The most distinctive residue of this site is a lysine in the middle of a strand, flanked on alternate positions by further lysines, so that one edge of the protein presents a row of positive charge. It belongs to a heavy metal transport/detoxification protein from Propionibacteriaceae, a small protein with the paired-cysteine motif typical of metal-binding domains. The binder is an antibody Fv, a heavy and a light variable domain. Structures and outcomes here are all computed, none measured: wherever this text speaks of an effect on binding, it reports a prediction, and whether any of these designs binds in reality is unknown.

Target sequence: MKSKYVVTGMTCGHCVNHVTEEVSALPGVRKVKVKLDDGSMAITSAEPIDFDAIKAAVTEAGEDYQVQPA

Starting design, heavy then light chain: VH: EVQLLESGGGVVQPGGSLRLSCAASGFTFSSYRMNWVRQAPGRGLEWVSAIYEISDIIYYADSVKGRFTISRDNSKNTLYLQMNSLRAEDTAVYYCAKDSPRRVEGLIVPVIAYWGQGTLVTVSS VL: DIVMTQSPLSLPVTPGEPASISCRSSQSLLDDEGDNDLDWYLQKPGQSPQLLIYLGSELDSGVPDRFSGSGSGTDFTLKISRVEAEDVGVYYCMQSYQEPLTFGQGTRLEIK

In silico complex, binder last:
Amino acid sequence: MKSKYVVTGMTCGHCVNHVTEEVSALPGVRKVKVKLDDGSMAITSAEPIDFDAIKAAVTEAGEDYQVQPA
Amino acid sequence: EVQLLESGGGVVQPGGSLRLSCAASGFTFSSYRMNWVRQAPGRGLEWVSAIYEISDIIYYADSVKGRFTISRDNSKNTLYLQMNSLRAEDTAVYYCAKDSPRRVEGLIVPVIAYWGQGTLVTVSS
Amino acid sequence: DIVMTQSPLSLPVTPGEPASISCRSSQSLLDDEGDNDLDWYLQKPGQSPQLLIYLGSELDSGVPDRFSGSGSGTDFTLKISRVEAEDVGVYYCMQSYQEPLTFGQGTRLEIK
């Protein structure tokens, strides 16, 4: 299944890679794509992923980042 | 170094059962989705089954559904395939295979990148 | 299930010449993020399969740059610019767009 989010606070390519790394480590995640220009994040997973887990992973990548459903 | 060592292959009669094992080392086994892929002699590759790092997420090819059971024991770093009601068309080399991440900027995808040497299953009357 | 069709199934090549292998899927492998979920494998004689290309066109580490992948959606091509003796084996495309994962039938590349 695919779910979509917007991540704010990212300012460079390093930021994008940190977010993809942390979110991809969540159980059941197959694919993560994050775009710097609009902050969009697409997650492909076997089952729905708890939004609180997504928030925690994004925060682990950077304390100034915020995430919300798209 | 990622290593995957399959065992448990052999010769069985139609309707018989075998249990395949794959001993894994060189990576954190519990963090990765694992696969079985088979290859009939002189034939192409056929994906058989996958099990996620969370053991309750499991997929099967239609050709084996209801007859094969994939499982894992993370404490022993071992992947299993229980094969029941075996048929002649199940004759193949069975490979254990590990998903591994591949990265491009802003994108992470899983790819089946590491394969064992395979174990031969022969179903013959 | 997504059916993967390769052509040719047998490809004899003179060393030093180019080779081209086609893979067609029964439905688009292009997701709504613009990524193609298509991988290429080589199985050399007596060996397990090895990854060559992922996402349709990304060369895996250690794969010589004479290999390239192209295409999108339903039509994909693997090319070898100059075939060497070590390139002999069976080439498979595989879709990872959805379960069950499915392979093409394979293309046997041989030196003639």

Numbering runs sequentially along each chain. Binder residues carry the prefix H: or L:, and target residues carry none. The central lysine is Lys33, with Lys31 and Lys35 on either side and Lys2 and Lys4 on a neighboring strand. Arg30 begins the strand, the loop Leu26 to Val29 precedes it, and a helix supplies Val16, Asn17, Thr20 and Glu21. In the starting design, CDR-L1 brings four acids to the lysines, CDR-H2 covers the loop and Ala46, and CDR-H3 lies between helix and strand, its backbone pairing with Val32 and Val34.

The opening design combines H:R33K in CDR-H1 with L:E33D in CDR-L1. H:Arg33 sits near the like-charged Arg30. L:Glu33 forms salt bridges with Lys4 and Lys35, makes a backbone hydrogen bond to Lys33, and packs against Lys33 and Ala42. For this variant, predicted target affinity versus the running best is similar, and the running best stands. L:Asp33 keeps the bond and the packing at Lys33 but now bridges Lys2 and Lys31, while L:Asp32 lets go of Lys4. Both substitutions conserve charge, which probably explains the small effect.

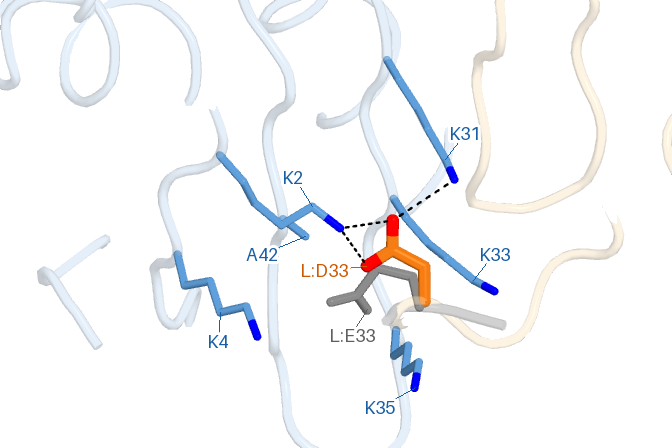
Substitution L:E33D, with the old side chain in gray, the new one in orange and target residues Lys2, Lys4, Lys31, Lys33, Lys35 and Ala42 in blue. These views use one predicted model apiece and draw its polar contacts as dashes; a bond that most other predictions lack is treated as absent in the text.

The next design pairs L:D31Y in CDR-L1 with L:S96E in CDR-L3. L:Asp31 forms a salt bridge with Lys31, and L:Ser96 only grazes Arg30. The variant is predicted to behave as a compromised binder and is set aside. L:Tyr31 lies against Lys2, Lys31 and Thr44, with a hydrogen bond to Thr44, and L:Glu96 gains a salt bridge and a backbone hydrogen bond to Arg30. L:Glu33, however, loses its bridge to Lys4 and its packing on Lys33 and Ala42. A likely reason is that a neutral ring replaces an acid among lysines.

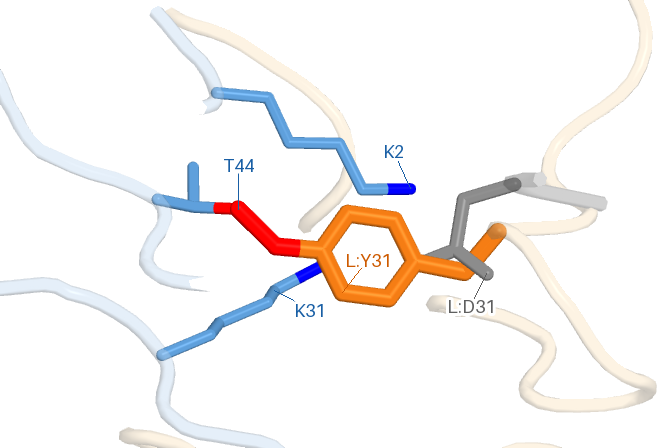
Substitution L:D31Y beside target residues Lys2, Lys31 and Thr44.

Here H:Y59H in CDR-H2 accompanies H:G106A in CDR-H3. H:Tyr59 has only slight contact with Ala46. H:Gly106 makes a backbone hydrogen bond to Asn17 and pairs backbone to backbone with Val34. The double substitution is predicted to be a loss for binding, so neither change is kept. H:His59 touches nothing lasting. H:Ala106 packs against Val16 and Val34 and keeps the pairing with Val34, but the bond to Asn17 disappears, though H:Arg103 now reaches that residue. Even a methyl group may crowd the space glycine leaves open, but the pair cannot assign the loss.

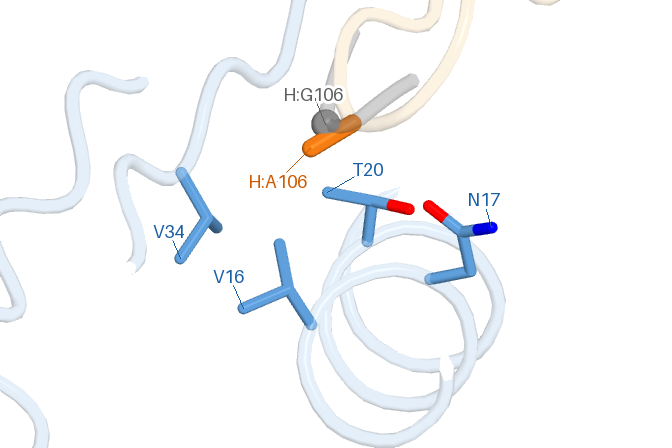
Substitution H:G106A beside target residues Val16, Asn17, Thr20 and Val34.

Another design joins H:R33N to H:G106F. H:Arg33 faces the like charge of Arg30, and H:Gly106 holds Asn17 and Val34 through its backbone. Binding to the target under this pair is predicted to be impaired, and the running best remains as it was. H:Asn33 makes no durable contact. H:Phe106 spreads over Gly13, Val16 and Asn17 and still pairs with Val34, and H:Arg103 turns to Asn17. The added packing does not translate into a predicted benefit, perhaps because so large a side chain strains the fit between helix and strand.

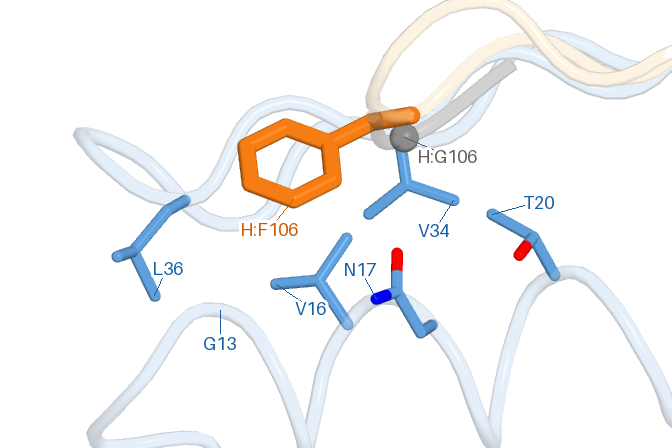
Substitution H:G106F beside target residues Gly13, Val16, Asn17, Thr20, Val34 and Leu36.

Two further CDR-H3 positions change together in H:L107Y with H:P110S. H:Leu107 packs against Lys31 and Lys33, and H:Pro110 rests on Arg30. Taken as a pair, these substitutions appear binding-neutral in the prediction and are not carried forward. H:Tyr107 covers Lys31, Val32 and Lys33. H:Ser110 stays on Arg30 and adds a backbone pairing with it. Against this, L:Glu99 loses its salt bridge with Arg30, and L:Asp37 takes over from L:Asp35 at Lys31. Gains and losses plausibly offset one another.

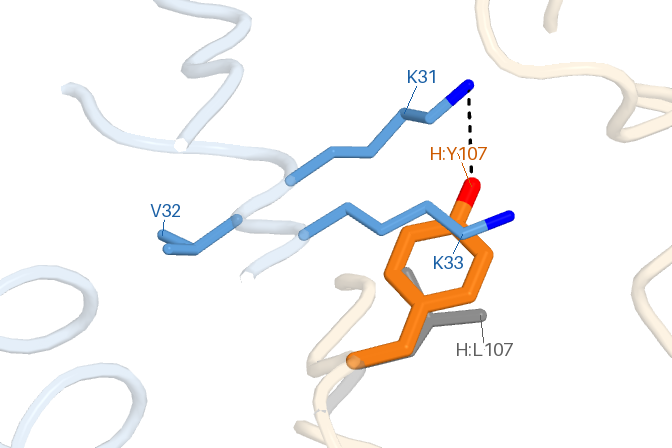
Substitution H:L107Y beside target residues Lys31, Val32 and Lys33.

H:Y59R is now combined with H:G106L. The old residues are the tyrosine that skims Ala46 and the glycine whose backbone bonds to Asn17 and Val34. Predicted target affinity versus the running best is much lower, and both changes are dropped. H:Arg59 gains a hydrogen bond to the backbone of Ala46, and H:Leu106 packs against Val16 and Val34. On the light chain, L:Asp32 loses Lys2, and L:Asp35 loses its packing on Lys31. The weakened contact between acids and lysines may contribute to the large drop, though the pair leaves its source open.

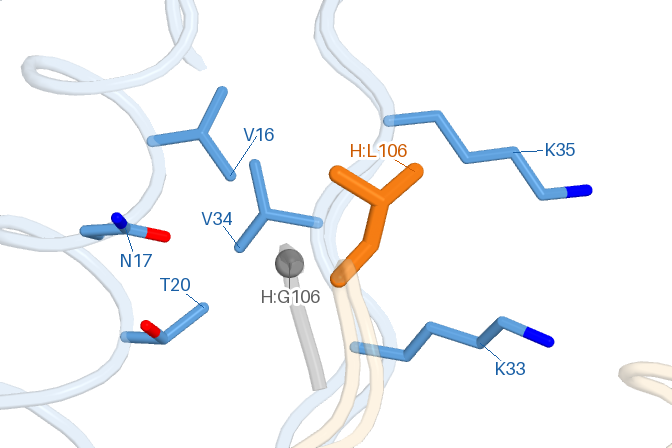
Substitution H:G106L beside target residues Val16, Asn17, Thr20, Lys33, Val34 and Lys35.

In H:G106D with H:I108L, both changes again fall in CDR-H3. H:Gly106 has the contacts already described. H:Ile108 packs against Thr20, Glu21 and Ser24 on the helix and pairs with Val32 through its backbone. The variant is predicted to behave as a severely compromised binder, leaving the running best in place. H:Asp106 lies against Lys33 and Val34 without forming a salt bridge. H:Leu108 keeps the pairing but touches only Thr20 on the helix. That reduced helix coverage is one probable cause, with the aspartate a second suspect.

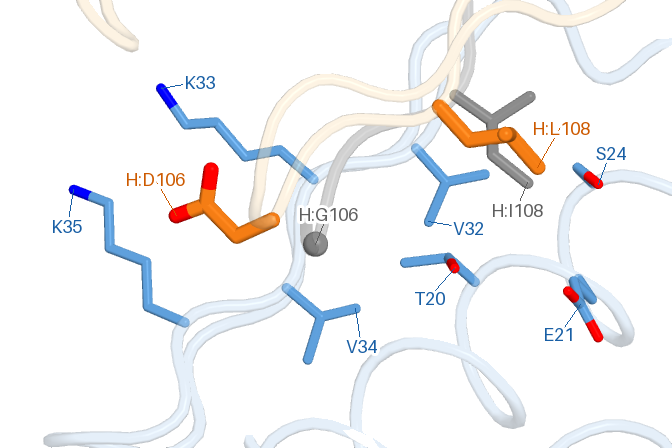
Substitutions H:I108L and H:G106D beside target residues Thr20, Glu21, Ser24, Val32, Lys33, Val34 and Lys35.

The following design carries H:Y52R in CDR-H2 and H:G106S. H:Tyr52 packs against Gly28, Arg30 and Ala46, and H:Gly106 bonds to Asn17 and Val34. The pair is predicted to be a large loss for binding and is discarded. H:Arg52 retains only Ala46, and nearby H:Ile54 loses Pro27. H:Ser106 adds a side-chain hydrogen bond to the backbone of Val34 but gives up Asn17. Replacing an aromatic ring with a positive charge near Arg30 is a plausible source of trouble, though serine may share in it.

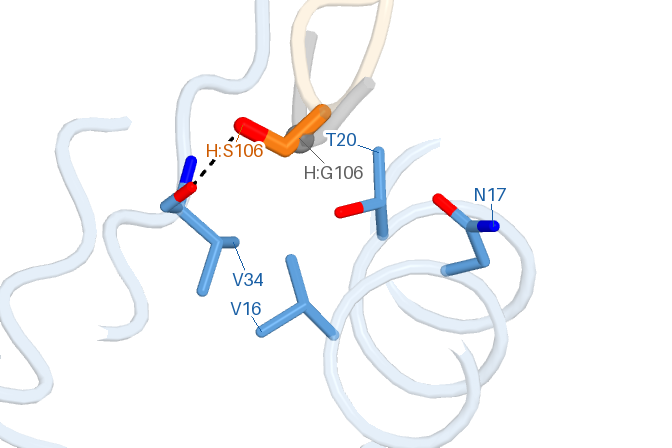
Substitution H:G106S beside target residues Val16, Asn17, Thr20 and Val34.

H:I54G in CDR-H2 comes with H:E105L in CDR-H3. H:Ile54 packs against Pro27, while H:Glu105 has only passing contact with Gly13 and Asn17. Binding to the target under this pair is predicted to be impaired, and the running best is retained. H:Gly54 touches nothing, and H:Leu105 settles on Gly13. H:Glu53 and H:Asp99 gain salt bridges with Arg30, but L:Glu99 loses its own. The likeliest cost is the bare patch at Pro27, since glycine has no side chain to cover it.

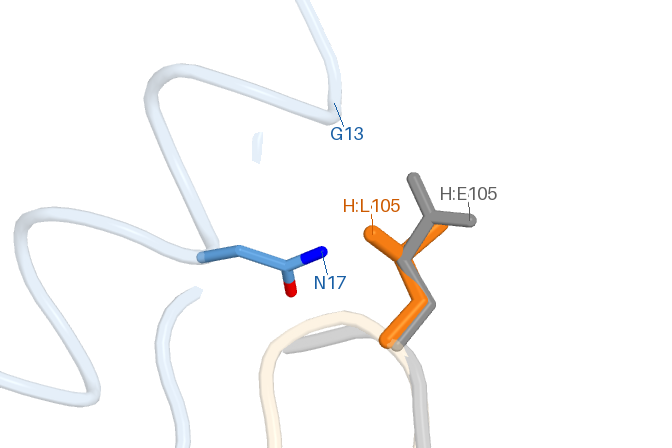
Substitution H:E105L beside target residues Gly13 and Asn17.

The next pair is H:G106Y and L:E33D. The glycine bonds to Asn17 and Val34, and the glutamate bridges Lys4 and Lys35 while holding Lys33. Together the two appear binding-neutral in the prediction, so the running best does not change. H:Tyr106 packs against Gly13, Val16, Val34 and Leu36 and keeps its pairing with Val34, while H:Arg103 moves onto Asn17. L:Asp33 again bridges Lys2 and Lys31. The glycine's bond to Asn17 is lost here too, so that loss need not be costly; broad aromatic packing may compensate.

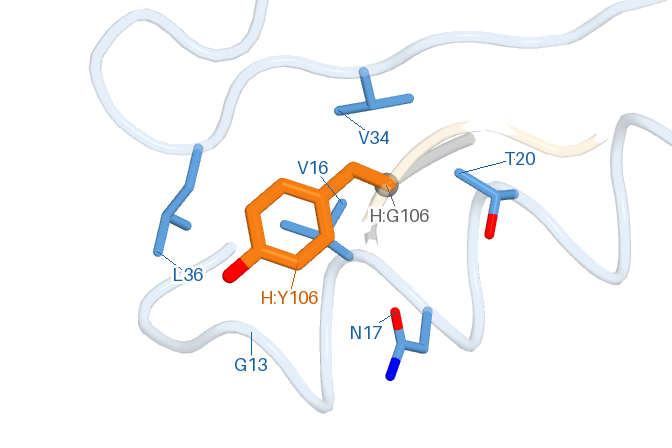
Substitution H:G106Y beside target residues Gly13, Val16, Asn17, Thr20, Val34 and Leu36.

Two of the CDR-L1 acids change at once in L:E33W with L:D35K. L:Glu33 engages Lys4, Lys33, Lys35 and Ala42, and L:Asp35 packs against and bridges both Lys31 and Lys33. Predicted target affinity versus the running best is much lower, and the pair is rejected. The model does not place either new side chain reliably, so no new contacts can be read. The charge alone suggests a reason: one acid becomes neutral and the other becomes a lysine facing lysines.

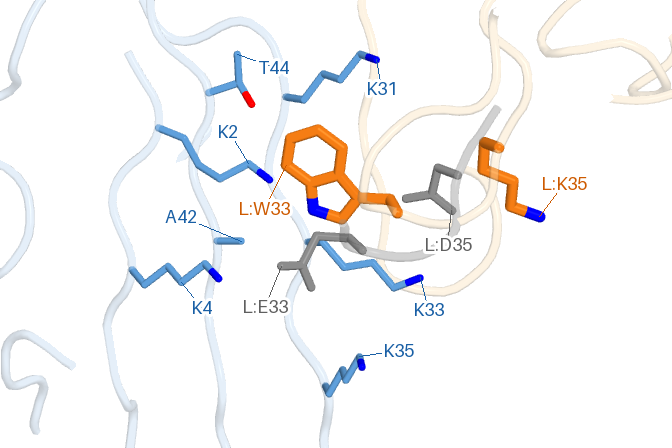
Substitutions L:E33W and L:D35K beside target residues Lys2, Lys4, Lys31, Lys33, Lys35, Ala42 and Thr44.

H:Y59H returns, now with H:E105R. Both old residues sit at the margin, the tyrosine near Ala46 and the glutamate near Gly13 and Asn17. The variant is predicted to behave as a compromised binder, and neither change is adopted. H:His59 makes no lasting contact, H:Arg105 grazes the same two residues as before, and L:Glu99 loses its salt bridge with Arg30. These contacts explain little; an added positive charge near a basic surface may play a part.

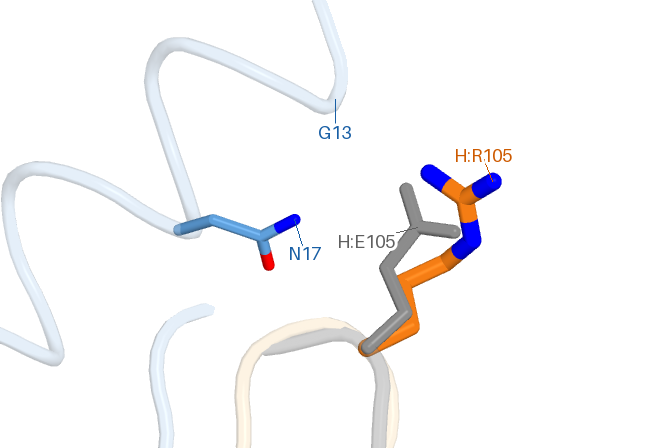
Substitution H:E105R beside target residues Gly13 and Asn17.

H:Y59F is tried with H:G106S. The tyrosine barely reaches Ala46, and the glycine holds Asn17 and Val34. The pair is predicted to be a loss for binding, and the running best carries on unchanged. H:Phe59 touches nothing durable. H:Ser106 hydrogen-bonds to Val34 through both backbone and side chain, and H:Arg103 gains Asn17, while L:Asp35 loses Lys31. The contacts do not clearly account for the result.

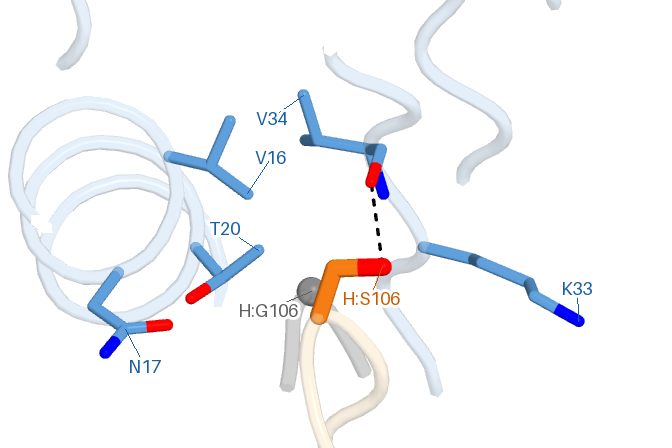
Substitution H:G106S beside target residues Val16, Asn17, Thr20, Lys33 and Val34.

The same H:G106S now accompanies L:D35N. H:Gly106 has its usual backbone bonds, and L:Asp35 bridges Lys31 and Lys33. Binding to the target under this pair is predicted to be severely impaired, and both substitutions are abandoned. H:Ser106 bonds to and packs against Val34, and H:Arg103 again takes up Asn17. L:Asn35 merely brushes Lys33, and L:Asp32 loses its bridge to Lys4. Asparagine is similar in size to aspartate but uncharged, so the lost attraction to two lysines is a reasonable explanation.

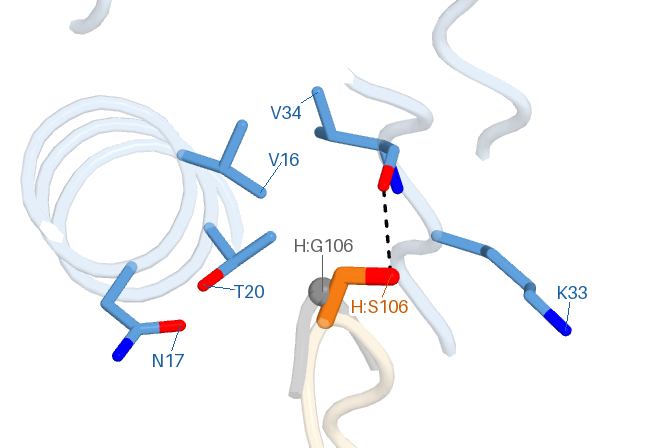
Substitution H:G106S beside target residues Val16, Asn17, Thr20, Lys33 and Val34.

Attention moves to CDR-L3 with L:S96G and L:P100V. L:Ser96 only skims Arg30, and L:Pro100 has no lasting target contact. Taken together, the two appear to favor binding in the prediction, by a plain margin; both are carried forward into a new running best. L:Gly96 makes a backbone hydrogen bond to Arg30, L:Glu99 packs against that residue, and L:Val100 still touches nothing. The hydrogen bond cannot be the whole reason, because L:S96E forms it too in a weaker-ranked pair. A change in loop flexibility is possible, but the contacts do not prove it.

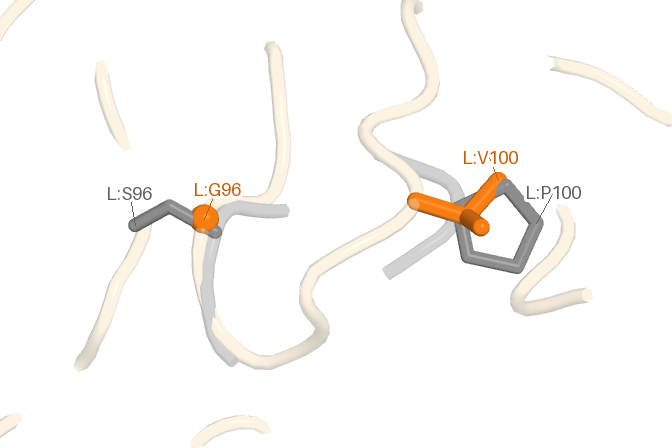
Substitutions L:S96G and L:P100V, with no target residue close enough to be drawn.

On this updated background, H:E53Q in CDR-H2 is paired with L:D37F in CDR-L1. H:Glu53 packs against Pro27 and hydrogen-bonds to the backbone of Gly28 through its side chain, and L:Asp37 makes no durable contact. Predicted target affinity versus the running best is far lower, and neither change is kept. H:Gln53 only grazes the loop from Ala25 to Gly28. L:Phe37 packs against Lys31, but H:Ile57 loses Ala46 and H:Gly106 loses Asn17. Both substitutions remove negative charge near a basic target, a likely though not isolated cause.

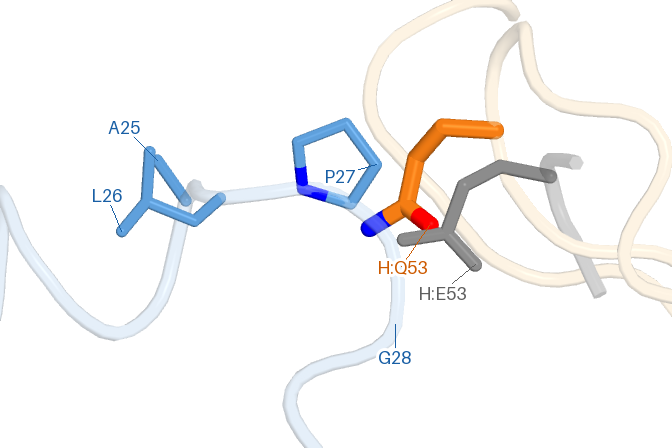
Substitution H:E53Q beside target residues Ala25, Leu26, Pro27 and Gly28.

H:P110F in CDR-H3 is combined with L:Y97L in CDR-L3, again on the updated background. H:Pro110 packs against Arg30, and L:Tyr97 has no steady contact with the target. The variant is predicted to behave as an improved binder, again by a plain margin, and both substitutions join the running best. H:Phe110 covers Val29 as well as Arg30 and pairs with Arg30 through its backbone, while L:Leu97 remains out of contact. H:P110S gains the same pairing in a neutral pair, so the broader aromatic surface is the more plausible advantage, with any share from L:Leu97 unresolved.

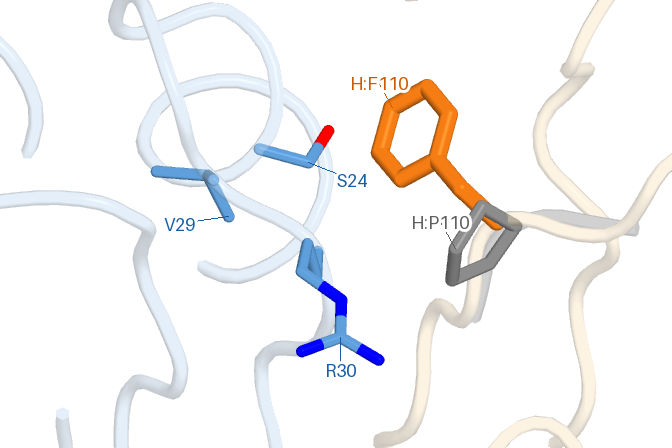
Substitution H:P110F beside target residues Ser24, Val29 and Arg30.

The overall best is therefore the starting design with L:S96G, L:P100V, H:P110F and L:Y97L, predicted to be far better than the start.

Final design, heavy then light chain: VH: EVQLLESGGGVVQPGGSLRLSCAASGFTFSSYRMNWVRQAPGRGLEWVSAIYEISDIIYYADSVKGRFTISRDNSKNTLYLQMNSLRAEDTAVYYCAKDSPRRVEGLIVFVIAYWGQGTLVTVSS VL: DIVMTQSPLSLPVTPGEPASISCRSSQSLLDDEGDNDLDWYLQKPGQSPQLLIYLGSELDSGVPDRFSGSGSGTDFTLKISRVEAEDVGVYYCMQGLQEVLTFGQGTRLEIK

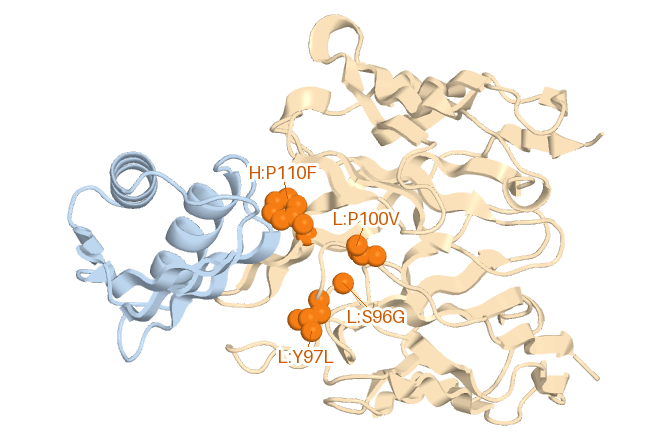
The whole final complex, with the target in pale blue, the binder in pale orange and the side chains that differ from the start as orange spheres.

What the predictions favor for this target is, above all, acidity in CDR-L1. L:Asp31, L:Asp32, L:Glu33 and L:Asp35 face the lysines. Aspartate serves about as well as glutamate at L:33, whereas neutral or basic replacements at L:31, L:33 and L:35 occur only in losing pairs. In CDR-H2, the pattern favors an aromatic residue at H:52, an acid at H:53 and a hydrophobic side chain at H:54 to cover the loop, though each was tested only alongside another change. H:Ile57, against Ala46, and H:Arg103, bridged to Glu21, were never varied, so their value is read from contacts alone.

In CDR-H3, glycine is the safest choice at H:106. Alanine, serine, leucine, phenylalanine and aspartate all appear in losing pairs, and only tyrosine appears in a neutral one. Isoleucine suits H:108, where it covers the helix; H:107 seems to accept leucine or tyrosine; and H:110 appears to reward a large aromatic side chain over Val29 and Arg30. In CDR-L3, the combined glycine at L:96 and valine at L:100 is favored, without showing which matters more. The main things to avoid are added positive charge near the basic strand, loss of the acids that face it, and the assumption that more contacts at H:106 mean stronger predicted binding.